# Reshaping a nanobody against CheY

The target was the chemotaxis response regulator CheY from Chitinophaga: MIKSILLIDDDADEISILNEAVEMAGSDSTCDWAEGAEKAYGVLRITKPDLILLDYNMPGADGLMCLTEIKKKKELQHIPVIMYSTCINFDMQREAMIKGAFRCIQKPASVYDLVKELKYLFAEV

The starting nanobody was: QVQLVESGGGLAQAGGSLRLSCAASGRLSSIKVMAWFRQPPGKEREFVAAGRRNFDFTYYADSVKGRFTISRDNAKNTVYLQMNSLKPEDTAVYYCAASTLLGMTDAENYDYWGQGTQVTVSS

The predicted pose of the binder on its target:
């Protein structure tokens, strides 16, 4: 059961969208937000989420590097990480999967489509 | 709690083929990745090929891509490495490995290892 989700994304609008979608999916999950990789490392030092949504293409930050750093930590490496971005091509997906991403998801165009993806993820994880 | 047993190694001629098998037993439900590594004489162990548990995603080292194929038989809990177009530089001890993590190429991610099977390729 997914109880906590960490969103790593430098766009503040994304956490509002995620919160709405989680509520619409009928989930009691709580969502935390980290604005970029450095803040994410601080949050992950204190908490262990059940699921991480990681923006692949953050300005000034490398989402793949963030994935790699998370997967180096023994206390974090088992947490499923979903690469979650507006633009993900096949080479990006392949590289993320090799580095241990659970899946890669292109950010849906609507909150309704995000609800569908979340329900699928909650059943899969 | 997971045991891996390799077989199928031996002597081959350059250009020939061999098929390695890795029989897995024990508590397999937590295993997410199965892989082959090899250790050439006098060298460090290196990644060869891996597949996620149901092998919907596989990955190969550049040195073997196109020549080697990793596969599985779910009914027998067995992973195979089909090695075609063998070269003398493929000579190594081949190890089967299993991981509860999703990262594929880093040997440190693998918790379970077989004893290894020798493959020798002569010119």
């Amino acid at each position: 059961m997914i109880k906590s989700i960490l969103l790593i994304d430098d766009d503040a609008d994304e956490i509002s969208i995620l919160n709405e979608a989680v509520e619409m999916a009928g989930s009691d999950s709580t969502c935390d937000w980290a604005e970029g990789a450095e803040k994410a490392y601080g949050v992950l030092r204190i908490t262990k989420p059940d699921l991480i949504l990681l923006d692949y293409n953050m300005p000034g930050a490398d989402g793949l590097m963030c994935l790699t750093e998370i997967k180096k930590k023994k206390e974090l490496q088992h947490i499923p990480v979903i690469m979650y971005s507006t633009c993900i091509n096949f080479d990006m997906q392949r590289e993320a999967m090799i580095k241990g991403a659970f899946r890669c998801i292109q950010k849906p165009a609507s909150v309704y489509d995000l609800v569908k993806e979340l329900k699928y993820l909650f059943a899969e994880v | 709690q997971v045991q891996l047993v390799e077989s199928g190694g031996g002597l081959a001629q350059a250009g020939g083929s061999l098929r390695l098998s890795c029989a897995a037993s024990g508590r397999l439900s937590s295993i997410k990745v199965m892989a082959w590594f090899r250790q050439p004489p006098g060298k460090e162990r290196e990644f060869v090929a891996a597949g996620r548990r149901n092998f919907d995603f596989t990955y190969y080292a550049d040195s073997v891509k196109g020549r080697f194929t990793i596969s599985r038989d779910n009914a027998k809990n067995t992973v195979y490495l089909q090695m075609n177009s063998l070269k003398p530089e493929d000579t190594a001890v081949y190890y089967c490995a299993a991981s509860t993590l999703l990262g594929m190429t880093d040997a440190e991610n693998y918790d379970y290892w077989g004893q290894g099977t020798q493959v020798t390729v002569s010119s």

The nanobody's CDR2 loop lay against a target helix carrying Arg94, Met97 and Ile98, while CDR3 reached the adjoining loop and Gln77. Residues are numbered sequentially along each chain, not by an antibody scheme. All structures and rankings came from computation, so they are predictions rather than measurements of binding.

## The helix and its adjoining loop

The first variant combined Tyr59Asp and Gly103Pro. Tyr59 had rested on the target's Arg94 and Ile98, while Gly103 only grazed Ile98, Lys99 and Gly100. It ranked better and became the parent sequence. Asp59 formed a salt bridge with Arg94 and still touched Ile98, and Pro103 settled against Lys71, Lys99 and Gly100. The binder's Thr58 also gained a backbone hydrogen bond to Arg94, and its Lys65 no longer sat near that like charge. Either substitution may have helped, proline perhaps by stiffening CDR3.

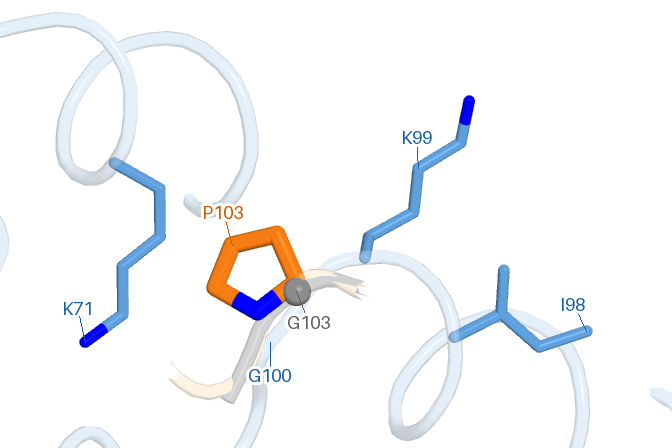
Gly103Pro beside the target's Lys71, Ile98, Lys99 and Gly100, with the old residue gray, the new one orange and target residues blue. The close-ups each come from a single predicted structure, whose polar contacts are dashed; the text follows the consensus of the predictions, so the two can differ.

Next, Pro103Asp replaced that proline, and Leu101Met changed a leucine touching the target's Gln77 and His78. The pair ranked far worse, with no reliable binding arrangement predicted. Nearby lysines might seem to invite aspartate, but losing the proline's shape may have mattered more.

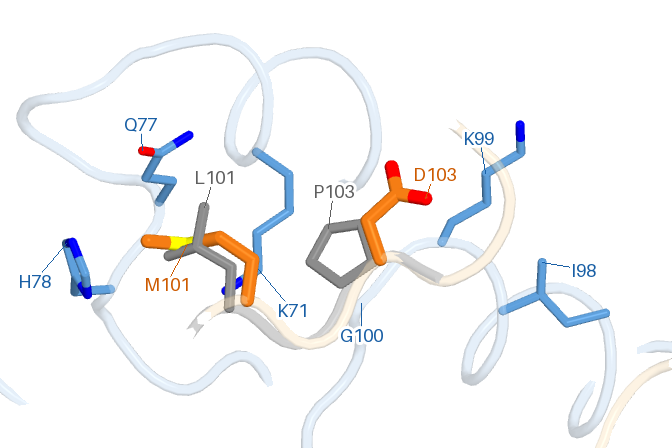
Pro103Asp and Leu101Met near the target's Lys71, Gln77, His78 and Lys99.

Leu101Ser shrank the same leucine, alongside Met104Leu at a residue that held the target's Ile98 by both packing and a backbone hydrogen bond. The ranking barely moved, and the parent sequence stayed. Ser101 touched only Gln77, while Leu104 kept the hydrogen bond without the packing, suggesting that the lost contacts contributed little.

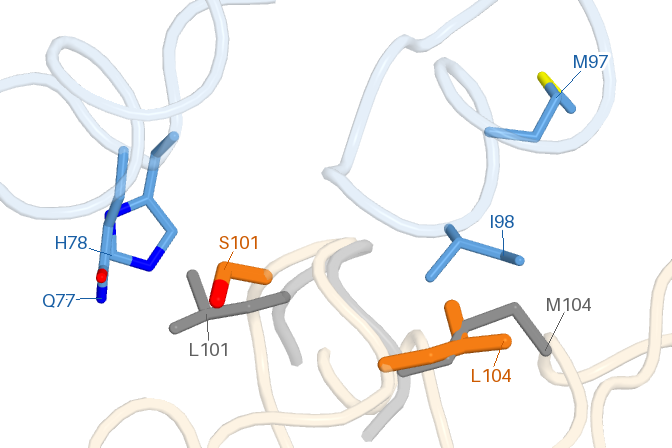
Met104Leu and Leu101Ser with the target's Gln77, His78, Met97 and Ile98.

Pro103Phe put an aromatic ring where proline met the target's Lys71, Lys99 and Gly100, while Arg53Ile changed a residue with no lasting contact. This variant ranked far worse. Phe103 reached the same neighbors, but the binder's Met104 lost both contacts with Ile98, so the bulkier ring may have displaced the loop.

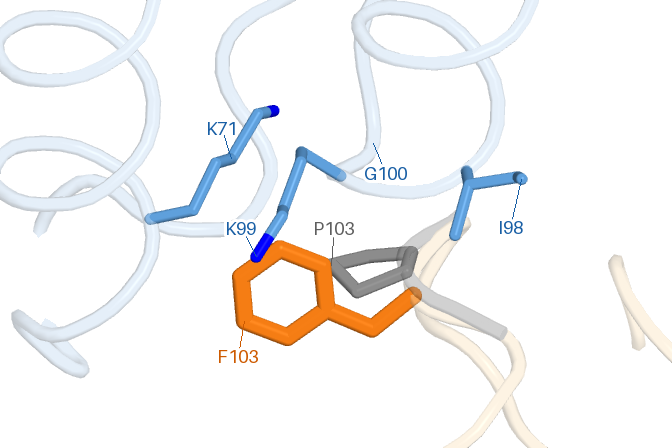
Pro103Phe among the target's Lys71, Ile98, Lys99 and Gly100.

The binder's Arg52 leaned on Met97 and hydrogen-bonded to the backbone of the target's Ala101 and Phe102, and its Leu102 lay against Gly100 and Phe102. With Arg52Met and Leu102Phe, the design ranked far worse and could not be placed convincingly. Methionine cannot make arginine's side-chain hydrogen bonds, a plausible cause, though the new ring may also have fitted poorly.

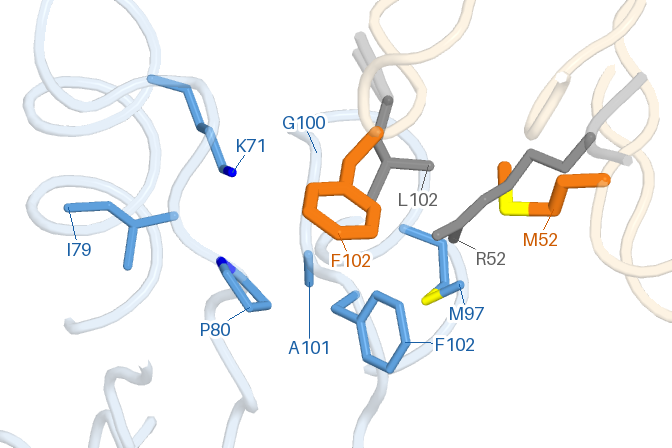
Leu102Phe and Arg52Met near the target's Met97, Gly100, Ala101 and Phe102.

Leu101Tyr and Pro103Arg enlarged the residues facing the target's Gln77 and His78 and its Lys71, Lys99 and Gly100, respectively. The result ranked far worse. Tyr101 hydrogen-bonded to Gln77 and Arg103 to the Lys71 backbone, but the new arginine left Lys99 and Gly100, and the binder's Met104 stopped packing on Ile98. The added bonds apparently could not offset a poorer fit, or a positive charge among lysines.

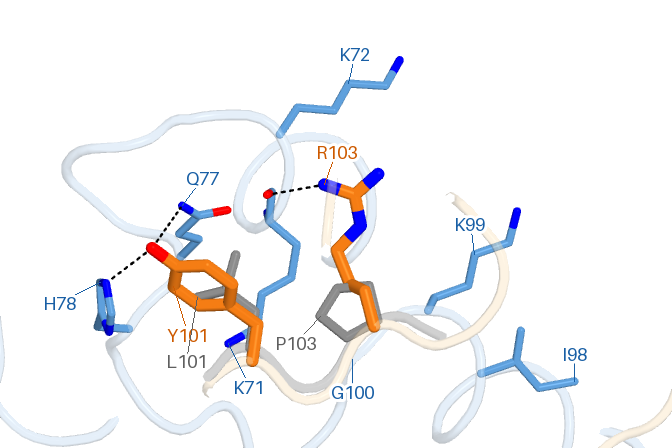
Pro103Arg and Leu101Tyr near the target's Lys71, Gln77, His78 and Lys99.

Thr58Glu altered the residue whose backbone bonded to the target's Arg94, and Leu102Met the one resting on Gly100 and Phe102. Together they ranked far worse. Both kept their contacts, leaving the drop unexplained.

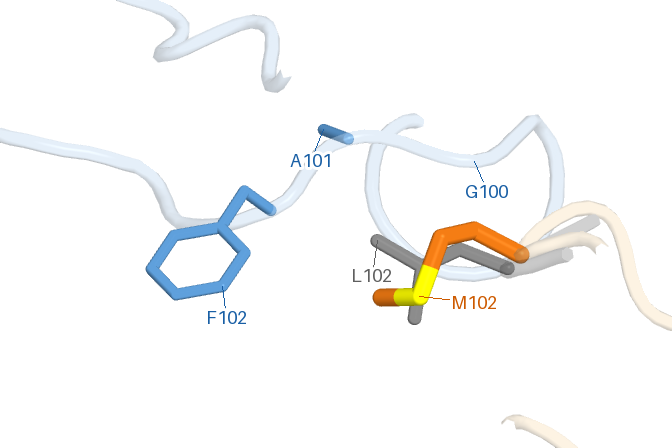
Leu102Met against the target's Gly100, Ala101 and Phe102.

## CDR2 along the helix and strand

The binder's Phe57 covered the target's Arg94, Met97 and Ile98. Phe57Leu, paired with Leu101Phe beside Gln77 and His78, ranked far worse. Leu57 reached the same helix residues, and Phe101 touched only Gln77. Leucine may have covered the helix less fully than a flat ring, although the added bulk at 101 could also have been responsible.

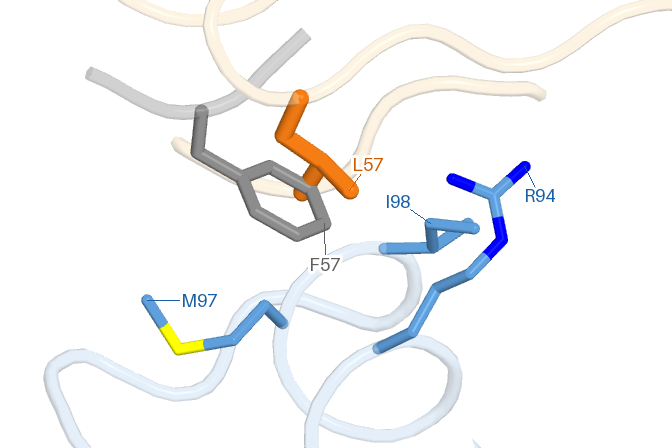
Phe57Leu over the target's Arg94, Met97 and Ile98.

Asp59Asn neutralized the residue salt-bridged to the target's Arg94, while Phe55Val trimmed one with no stable contact. This variant ranked better and took over as the parent sequence. Asn59 kept only the Ile98 contact, and Val55 remained uninvolved. The contacts did not explain the gain, but the salt bridge appeared dispensable.

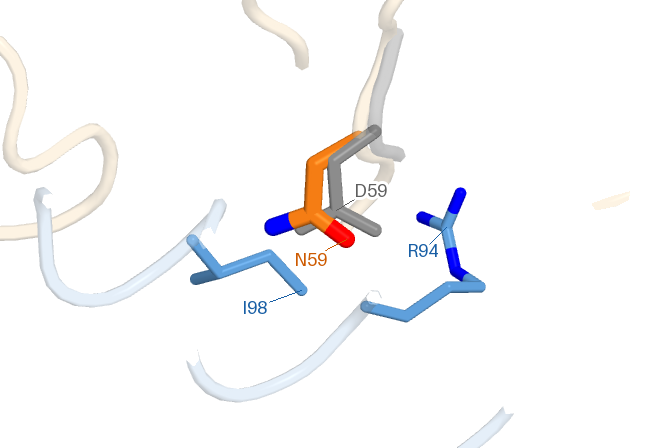
Asp59Asn beside the target's Arg94 and Ile98.

Phe57Trp enlarged the ring on the helix, together with Thr100Arg at a residue that just brushed the target's His78. The design ranked far worse, and no dependable complex emerged. Either larger side chain might have crowded the interface.

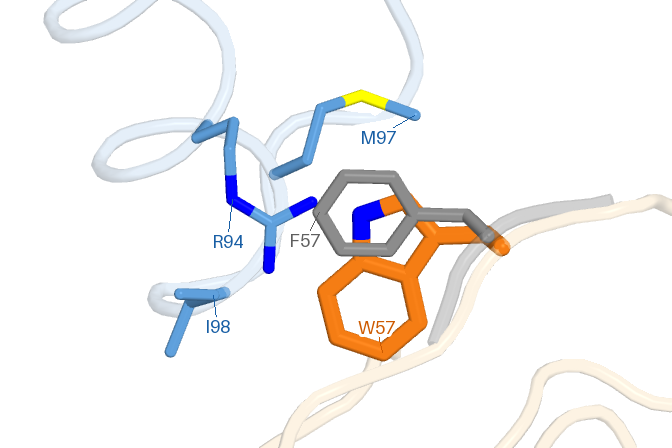
Phe57Trp, overlaid on the parent sequence's pose, with the target's Arg94, Met97 and Ile98.

Asn54Asp charged a residue that had no regular partner, and Asn59His changed the one touching the target's Ile98. The combination ranked better, becoming the parent sequence. His59 stayed on Ile98, and Asp54 formed a salt bridge with Arg103 on a target strand. The binder's Arg52 left Met97 and now sat near that same arginine, so the aspartate may have helped by offsetting two neighboring positive charges.

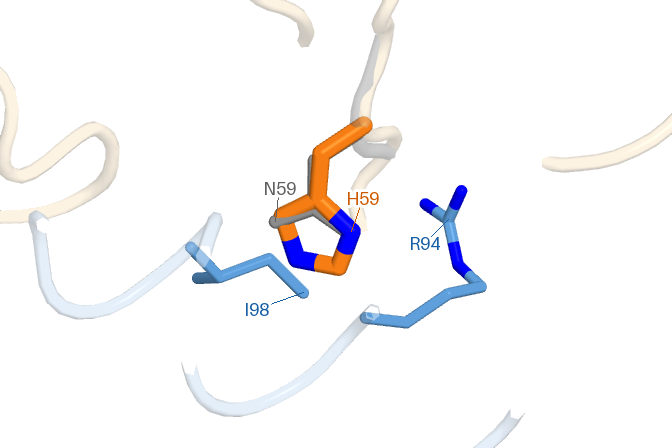
Asn59His beside the target's Arg94 and Ile98.

## The edges of the site

His59Gly removed the side chain on the target's Ile98, while Leu101Phe replaced a leucine now touching only Gln77. This ranked far worse. Gly59 hardly reached the helix, and Phe101 met both Gln77 and His78. Lost packing was one likely cost, though phenylalanine at 101 had also featured in an earlier drop.

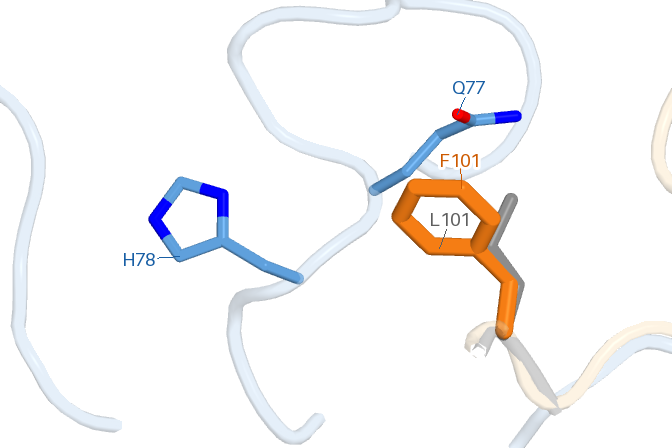
Leu101Phe next to the target's Gln77 and His78.

Asp54Asn took the charge from the partner of the target's Arg103, and Leu101Gly stripped the side chain touching Gln77. The variant ranked worse. Neither new residue held a contact, although the binder's Arg52 returned to Met97. That fitted a useful salt bridge at 54, but glycine could also have loosened CDR3.

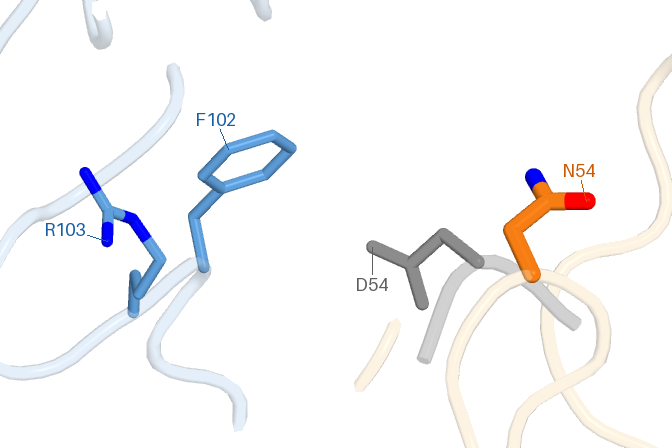
Asp54Asn near the target's Phe102 and Arg103.

Phe57Tyr added a hydroxyl to the ring on the helix, and Leu102Asn made the residue on the target's Gly100 and Phe102 polar. They ranked far worse, leaving the binding position uncertain. Both brought polar groups to largely nonpolar contacts, where shedding water may have been costly.

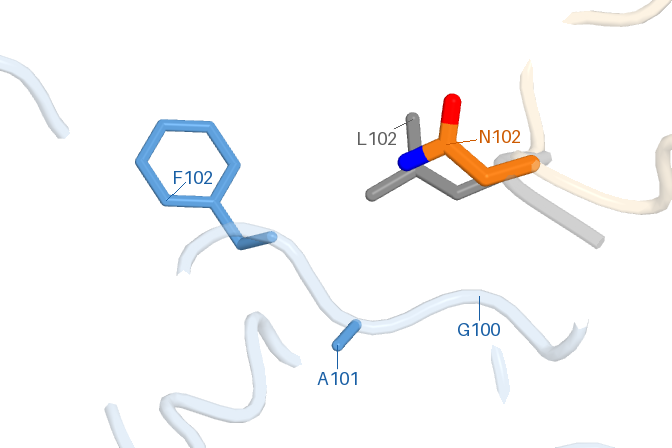
Leu102Asn, overlaid on the parent sequence's pose, with the target's Gly100, Ala101 and Phe102.

Leu102Arg changed that same leucine, along with Asn109Ala at a residue skimming the target's Gln77. The pair ranked worse. Ala109 made no stable contact, and the binder's Arg102 turned away to hydrogen-bond with Gln77. Its Leu101 shifted from Gln77 to the target's Phe102 and gained a backbone bond to Lys71, while Pro103 lost Gly100. This rearrangement seemingly made up only part of the lost packing.

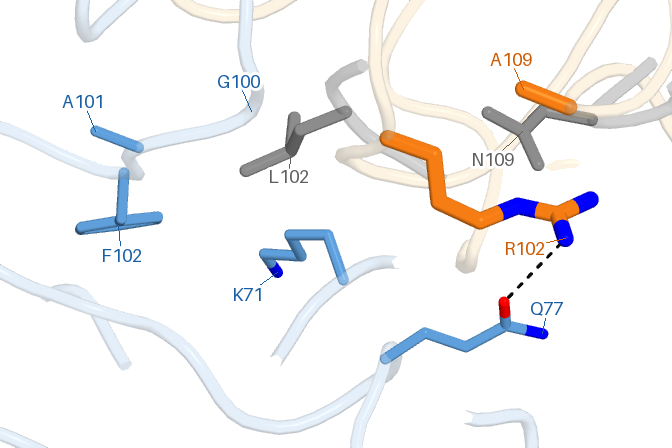
Leu102Arg and Asn109Ala near the target's Lys71, Gln77, Gly100 and Phe102.

## What this surface asks of a binder

The best design carried Asn54Asp, Phe55Val, Tyr59His and Gly103Pro. It ranked far better than the start, with a confidently predicted interface.

Its sequence was: QVQLVESGGGLAQAGGSLRLSCAASGRLSSIKVMAWFRQPPGKEREFVAAGRRDVDFTHYADSVKGRFTISRDNAKNTVYLQMNSLKPEDTAVYYCAASTLLPMTDAENYDYWGQGTQVTVSS

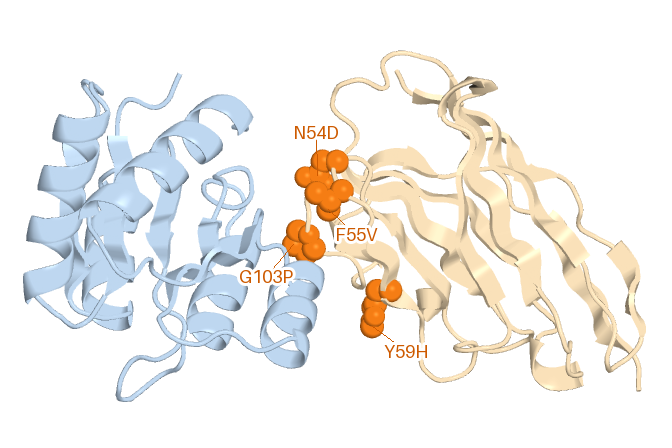
The final complex, with the target pale blue, the nanobody pale orange and side chains differing from the start as orange spheres.

Because substitutions came in pairs, individual roles remain inferences. In CDR2, the predictions favor Phe57 across the target's Arg94, Met97 and Ile98, Arg52 bonding to the backbone of Ala101 and Phe102, and Asp54 opposite Arg103. Position 59 appears to need a side chain that reaches Ile98, but not a negative charge.

In CDR3, they favor Leu102 against the target's Gly100 and Phe102, compact Pro103 beside Lys71 and Lys99, and an intact backbone bond from position 104 to Ile98. Leucine or serine suffices at 101. They argue against aromatic bulk at 101, glycine at 59 or 101, and trading the close fit of Phe57, Leu102 or Pro103 for extra size or polar contacts.